The surface this binder covered was a patch of strands and loops on a DUF3560 domain-containing protein from an unclassified Deinococcus. It offered two tryptophans, a tyrosine and a loop running through proline, threonine and arginine. Every structure and binding effect described here was computed, not measured.

The target: NMRKAVEEDKLADYWRGRALGAERRARQKSDPGVVRRRIGRLQEQLRVHERTLAQAPDNRYAQRWHEHLTLRIAFEEGRLASLNPEPFAPLTAYQKGDVVVHKRYGKCQVISVGRVNLKIRQLEGPTRGWEWAAPPHEVKPWTEPQPQPE

The starting design, a 92-residue minibinder: SKAKKVARVLRTAARVIKAAADDGVSKSVLKDLAKIYQKLIKKLAESEDFDVDEGRQDFNKQMKKLAKKHPSLSNEDVHDMMAPVLAALEAD

Predicted starting complex, target first:
Amino acid sequence: NMRKAVEEDKLADYWRGRALGAERRARQKSDPGVVRRRIGRLQEQLRVHERTLAQAPDNRYAQRWHEHLTLRIAFEEGRLASLNPEPFAPLTAYQKGDVVVHKRYGKCQVISVGRVNLKIRQLEGPTRGWEWAAPPHEVKPWTEPQPQPE
Amino acid sequence: SKAKKVARVLRTAARVIKAAADDGVSKSVLKDLAKIYQKLIKKLAESEDFDVDEGRQDFNKQMKKLAKKHPSLSNEDVHDMMAPVLAALEAD
């Protein structure tokens, strides 16, 4: 069928163009921070389906999404590892009251430690007192400066 | 003087509103933001003993409500809306 073959060729060309554009965008967005944020979004979606499965283990829709997201997260984690990102302290390294240094906003205090983020409060500058949830890769433990010998 | 500080804060707020509009921030957000700025500026202009720390704390409370109402705003967006105005408020 000539018409059907032509339609299939057009569809194939369309998807090939889509794939090339996606590949270019992926290379341009190989920043470890972007990949980390994508992993975080996927993990949140995974937890939604995990909650569904905890209540209804035979739910096949949630089972298929759980498998898909698990594989996608593993792919992105492999991609992150290949970028050799700078290490960051895990959430377990922090507790309420700790002082940290945020890469953009300076010294902050940990208000609480969440499952994936730290709730932190800015300590200095015009917006001191402002609180938000920051991922652990955006902060470092603060080390008090050593006294200088006289 | 008080009049110079009011003018500086007002000018700064207007610049932030314009920059946010140019960046595509929604009119709903801009209206809410303008009300928060107007509240701060009115209190600054009308109080004989304006307490900068109380003003900042109230402003932060209002901005927290704004951020909750408009979850599309990133933390960076909210910081950009707050910092210049608070710096203008705190300058001598």

The binder met this patch with its third and fourth helices. Each variant was built on the best design so far, the baseline, and compared with it.

The first variant was N75S+L86Q. Binder Asn75 had hydrogen-bonded to target Trp130 and rested against Trp132, while Leu86 lay on target Pro126 and Thr127. The variant showed sharply reduced predicted binding, with no reliable placement on the target. Serine may have been too short, or glutamine too polar.

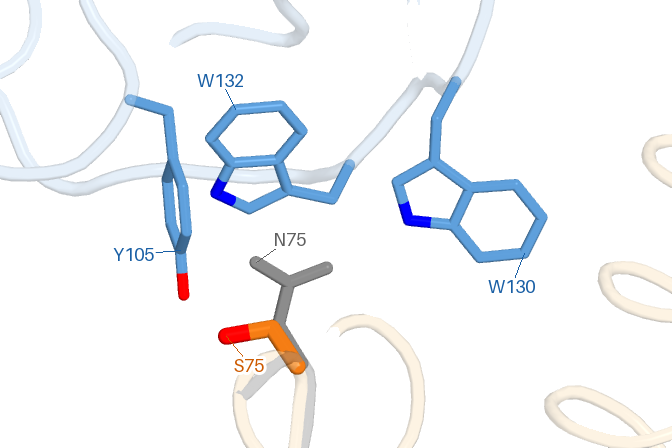
N75S by Tyr105, Trp130 and Trp132, with the old side chain gray, the new one orange and target residues blue. Throughout, dashed lines are the polar contacts of just the one model drawn; the discussion ignores those that don't recur across predictions.

M82I+E90P replaced a methionine nestled against target Thr127 and Trp130, and a glutamate paired with target Arg128. The change greatly decreased predicted affinity and left the complex uncertain. Proline cannot form that salt bridge and tends to disrupt helices, though isoleucine's branching could also have mattered.

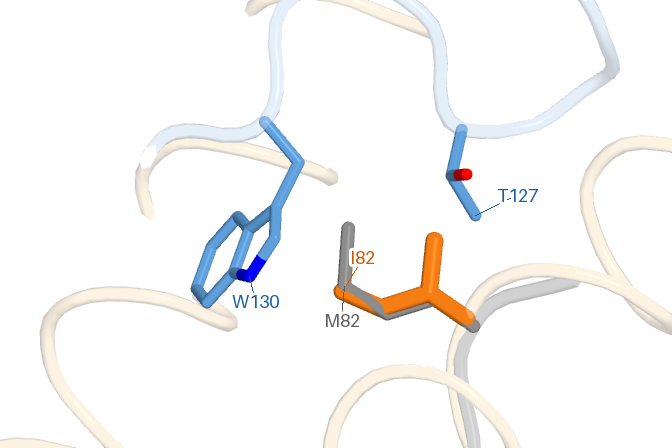
M82I beside target Thr127 and Trp130.

In R56H+E76D+M82F, Met82 changed along with Arg56, which lay against target Arg128 despite their like charges, and Glu76, which touched target Arg104. Modelled with the target, this was a much weaker binder without a settled position. Perhaps a rigid ring fitted poorly where methionine could flex.

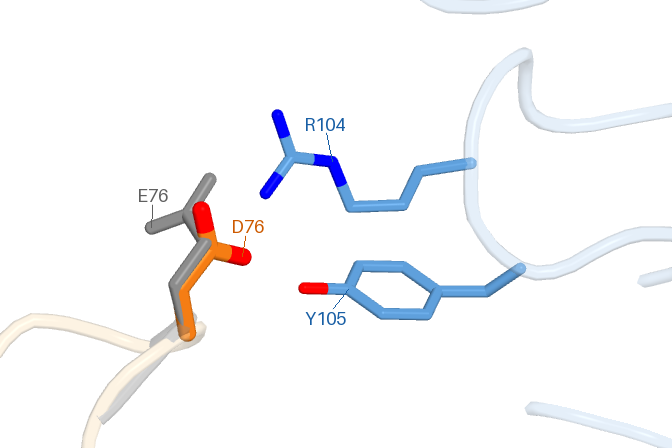
E76D near target Arg104 and Tyr105.

N75P+H79S altered Asn75 and the well-connected His79, which touched target Tyr105, Thr127, Trp130 and Trp132 and hydrogen-bonded to Gln122. Predicted binding deteriorated badly, and no credible complex emerged. Two small side chains probably left the target's aromatic rings poorly covered.

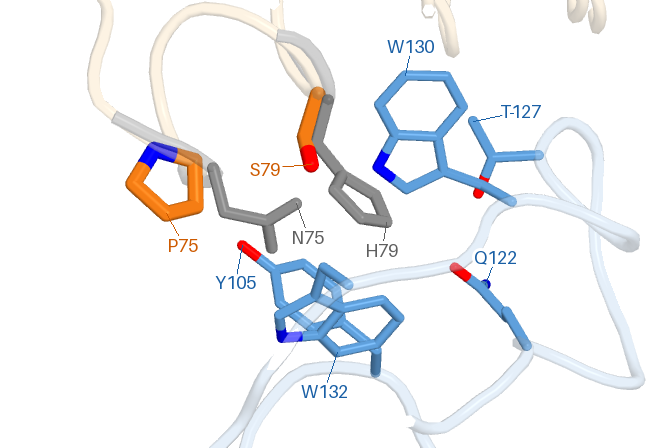
H79S and N75P with target Tyr105, Gln122, Thr127, Trp130 and Trp132.

N75M+H79F+A87F put hydrophobic residues at those same two positions and enlarged Ala87, which sat on target Pro126. Computed binding was severely impaired, with no dependable docking. Methionine and phenylalanine likely could not replace the lost hydrogen bonds, even among aromatic neighbours.

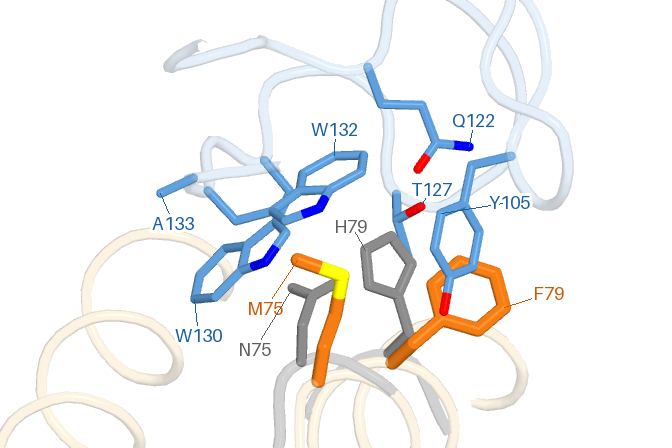
H79F and N75M among target Tyr105, Gln122, Trp130 and Trp132.

F50I+M82Q paired a loop position lacking steady target contact with the methionine on target Thr127 and Trp130. The result was a large predicted affinity loss and an unresolved binding mode. Glutamine may have been too polar there, or losing Phe50 may have disturbed the binder's fold.

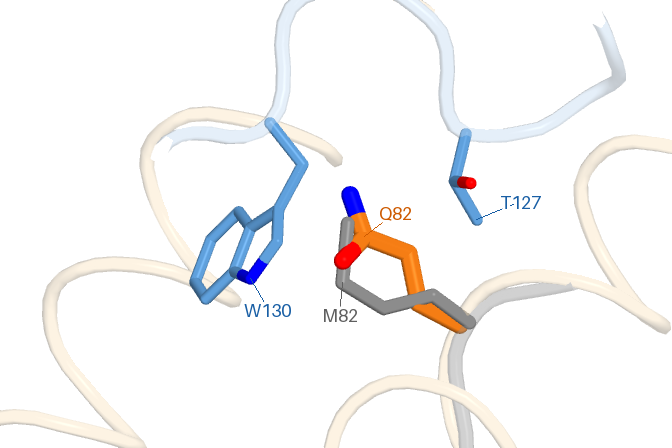
M82Q next to target Thr127 and Trp130.

R56A+L86Q+A87Y changed three residues facing the target loop from Pro126 to Arg128. The variant showed far weaker predicted binding and could not be placed with confidence. This second setback involving L86Q suggested that Pro126 suited a nonpolar partner, although that edit was never tried alone.

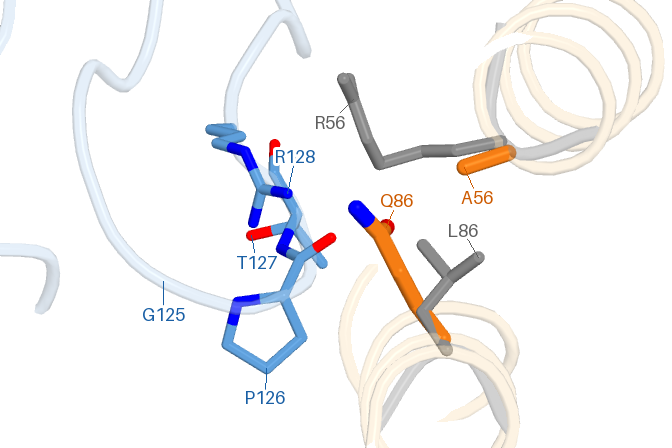
L86Q and R56A along target Gly125, Pro126, Thr127 and Arg128.

R56K+N75M+E90I replaced two neighbours of target Arg128 and the asparagine bonded to Trp130. Expected affinity fell steeply, and no trustworthy arrangement was found. Lysine kept the like charge while isoleucine removed the opposite one, plausibly a poor trade beside an arginine.

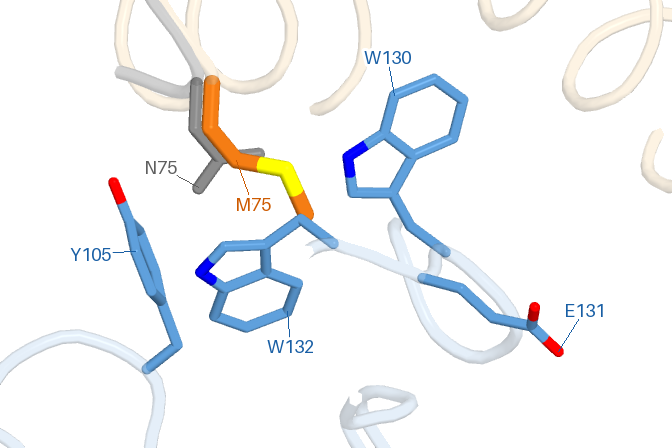
N75M near target Tyr105, Trp130, Glu131 and Trp132.

D53E+N60E+N75W changed Asn75 again, along with Asp53, which grazed target Arg128, and Asn60, which hydrogen-bonded to that arginine's backbone. In the model it was a far poorer binder of uncertain orientation. Tryptophan may have crowded the target's rings, and glutamate would normally lack asparagine's hydrogen-bond donor.

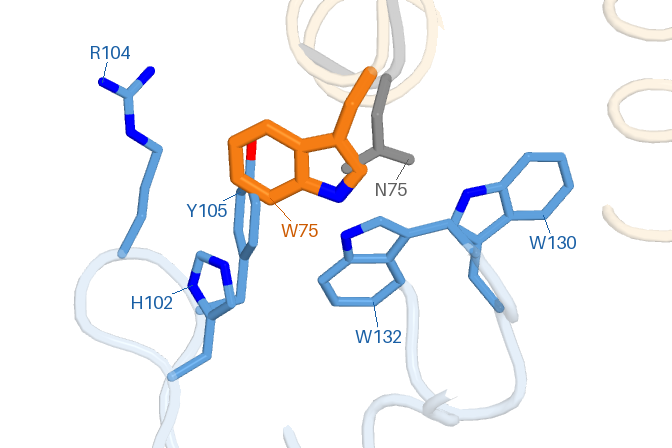
N75W with target His102, Arg104, Tyr105, Trp130 and Trp132.

K18R+H79Q combined a first-helix lysine that had no steady target contact with the histidine bonded to target Gln122. Predicted binding improved greatly, and this became the baseline. The binder shifted, with Gln79 lying against target Tyr105 and Trp130 and hydrogen-bonding to Thr127. Binder Arg18 still made no lasting contact, so a flexible, polar glutamine was the likelier explanation, though the edits were not separated.

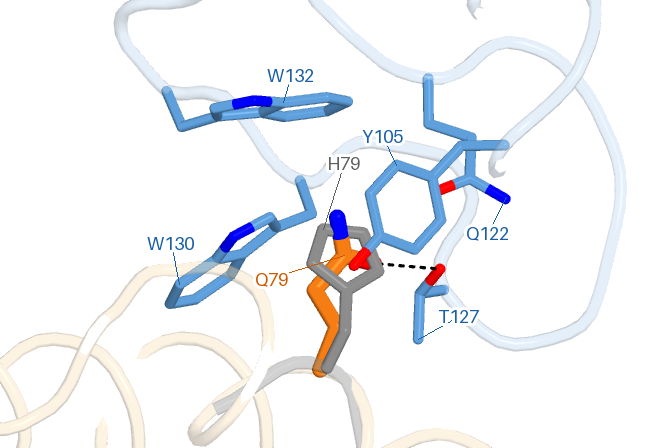
H79Q among target Tyr105, Gln122, Thr127, Trp130 and Trp132.

On this new baseline came D23P+A83V+E90F. Asp23 had only brushed target Arg24, and Ala83 had brushed Pro126 and Thr127, while Glu90 held the salt bridge to Arg128. Modelled binding was heavily impaired. Pro23 had no steady contact, Val83 and Phe90 barely reached the target, and Ala87 left target Pro126. The binder moved, bringing its Arg11, Arg15 and Asp22 to target Asp9, Asp13 and Arg18 respectively, but this apparently did not make up for the losses.

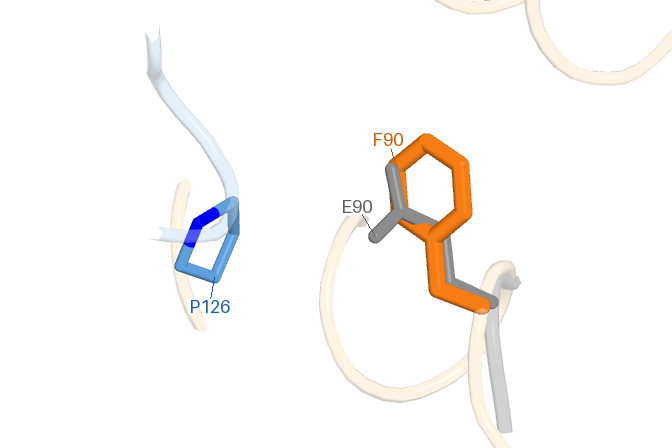
E90F beside target Pro126.

Q79H+M82Q+A83W restored the histidine and changed Met82 and Ala83, both near target Thr127. A large loss of predicted affinity followed, with no convincing complex. Giving up Gln79, making position 82 polar and adding a bulky ring could each have contributed.

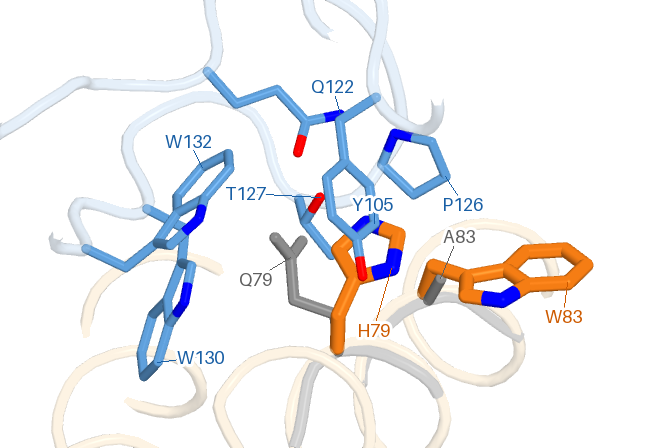
A83W and Q79H with target Tyr105, Pro126, Thr127 and Trp130.

A83Q+L86T changed the alanine that skimmed target Pro126 and Thr127 and the leucine that covered both. The variant showed greatly reduced computed binding. Gln83 gained contact with target Tyr105 and a hydrogen bond to Thr127, but Thr86 reached only Pro126. Leucine's nonpolar coverage may have been worth more than the new bond.

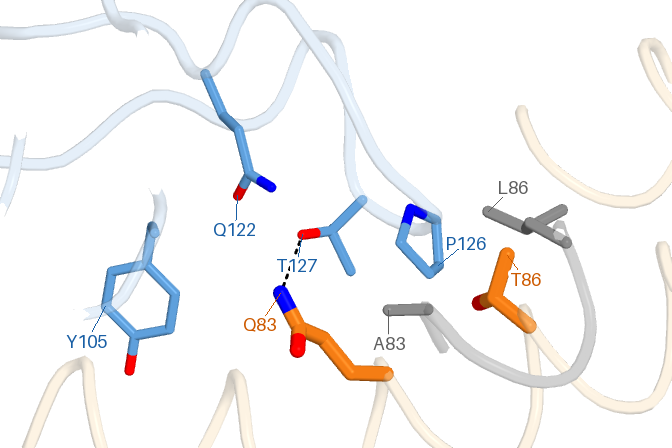
A83Q and L86T by target Tyr105, Gln122, Pro126 and Thr127.

D23P+Q79H replaced the aspartate near target Arg24 and the glutamine bonded to Thr127. Predicted affinity dropped considerably. The binder shifted, Pro23 made no steady contact, and His79 regained its bond to target Gln122 while touching Tyr105, Thr127 and Trp130. Those contacts did not explain the drop, which fitted a preference for glutamine but could also have reflected proline straining the first helix.

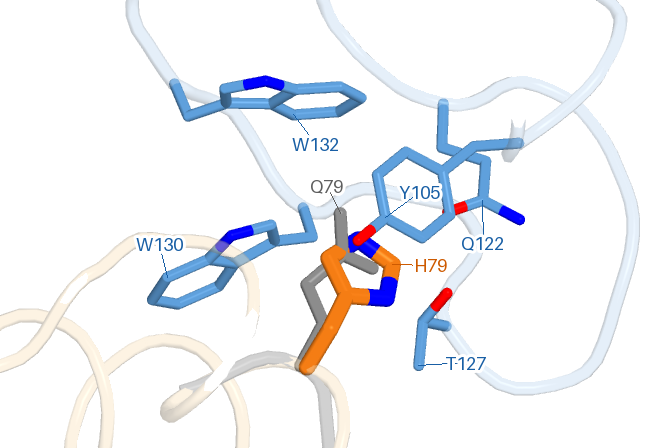
Q79H with target Tyr105, Gln122, Thr127, Trp130 and Trp132.

N75K+Q79H made the same reversion while replacing the asparagine against target Trp130 and Trp132. The modelled variant was a much weaker binder with no clear resting place. Every replacement of Asn75 had fared badly, hinting that its compact amide suited this spot, though other edits always came along.

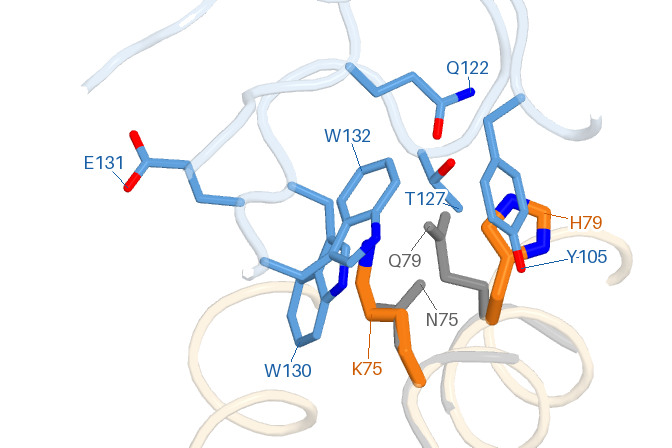
Q79H and N75K near target Tyr105, Thr127, Trp130 and Trp132.

N60Q+V78L+A83E lengthened three side chains. In the baseline, Asn60 only grazed target Arg128 and Trp130, Val78 touched Trp130, and Ala83 skimmed Pro126 and Thr127. Predicted binding improved, and all three edits were kept. As the binder shifted, Gln60 hydrogen-bonded to the backbone of target Thr127 and Arg128 and lay against Trp130. Leu78 stayed on Trp130, Glu83 settled onto Pro126 and Thr127, and binder Asp23 gained a salt bridge to target Arg25. Extra reach probably helped, but no single edit could be credited.

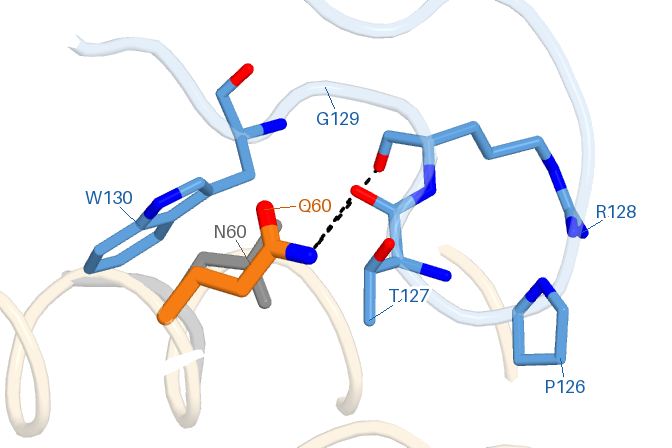
N60Q along target Pro126, Thr127, Arg128, Gly129 and Trp130.

That variant was the best overall. Carrying K18R+N60Q+V78L+H79Q+A83E, it had a confidently modelled interface and far better predicted binding than the start.

The final design: SKAKKVARVLRTAARVIRAAADDGVSKSVLKDLAKIYQKLIKKLAESEDFDVDEGRQDFQKQMKKLAKKHPSLSNEDLQDMMEPVLAALEAD

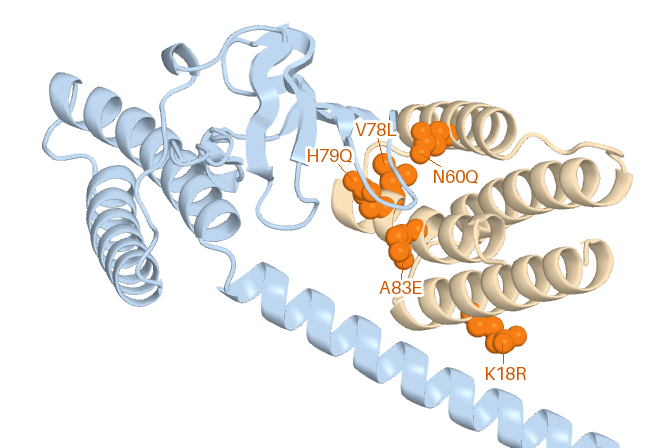
The final complex, with the target pale blue, the binder pale orange and side chains that differ from the start as orange spheres.

Taken together, the predictions favored surrounding target Trp130 with the nonpolar chains of binder Met63, Leu78 and Met82, plus the stem of Lys64. They favored amides at three positions: Asn75 for target Trp130, Gln79 for Gln122 and Thr127, and Gln60 for the loop backbone. Target Pro126 was best covered by Leu86, a small Ala87 and Glu83. Around the edge, the preferred design set acids against target arginines, with Asp53 and Glu90 at Arg128, Asp23 at Arg24 and Arg25, and Asp80 at Arg24.

The predictions disfavored helix prolines, added aromatic bulk, polar replacements for Leu86, and giving up Asn75, Met82 or Glu90. Because every variant combined edits, these preferences were firmer for the combinations than for any one residue.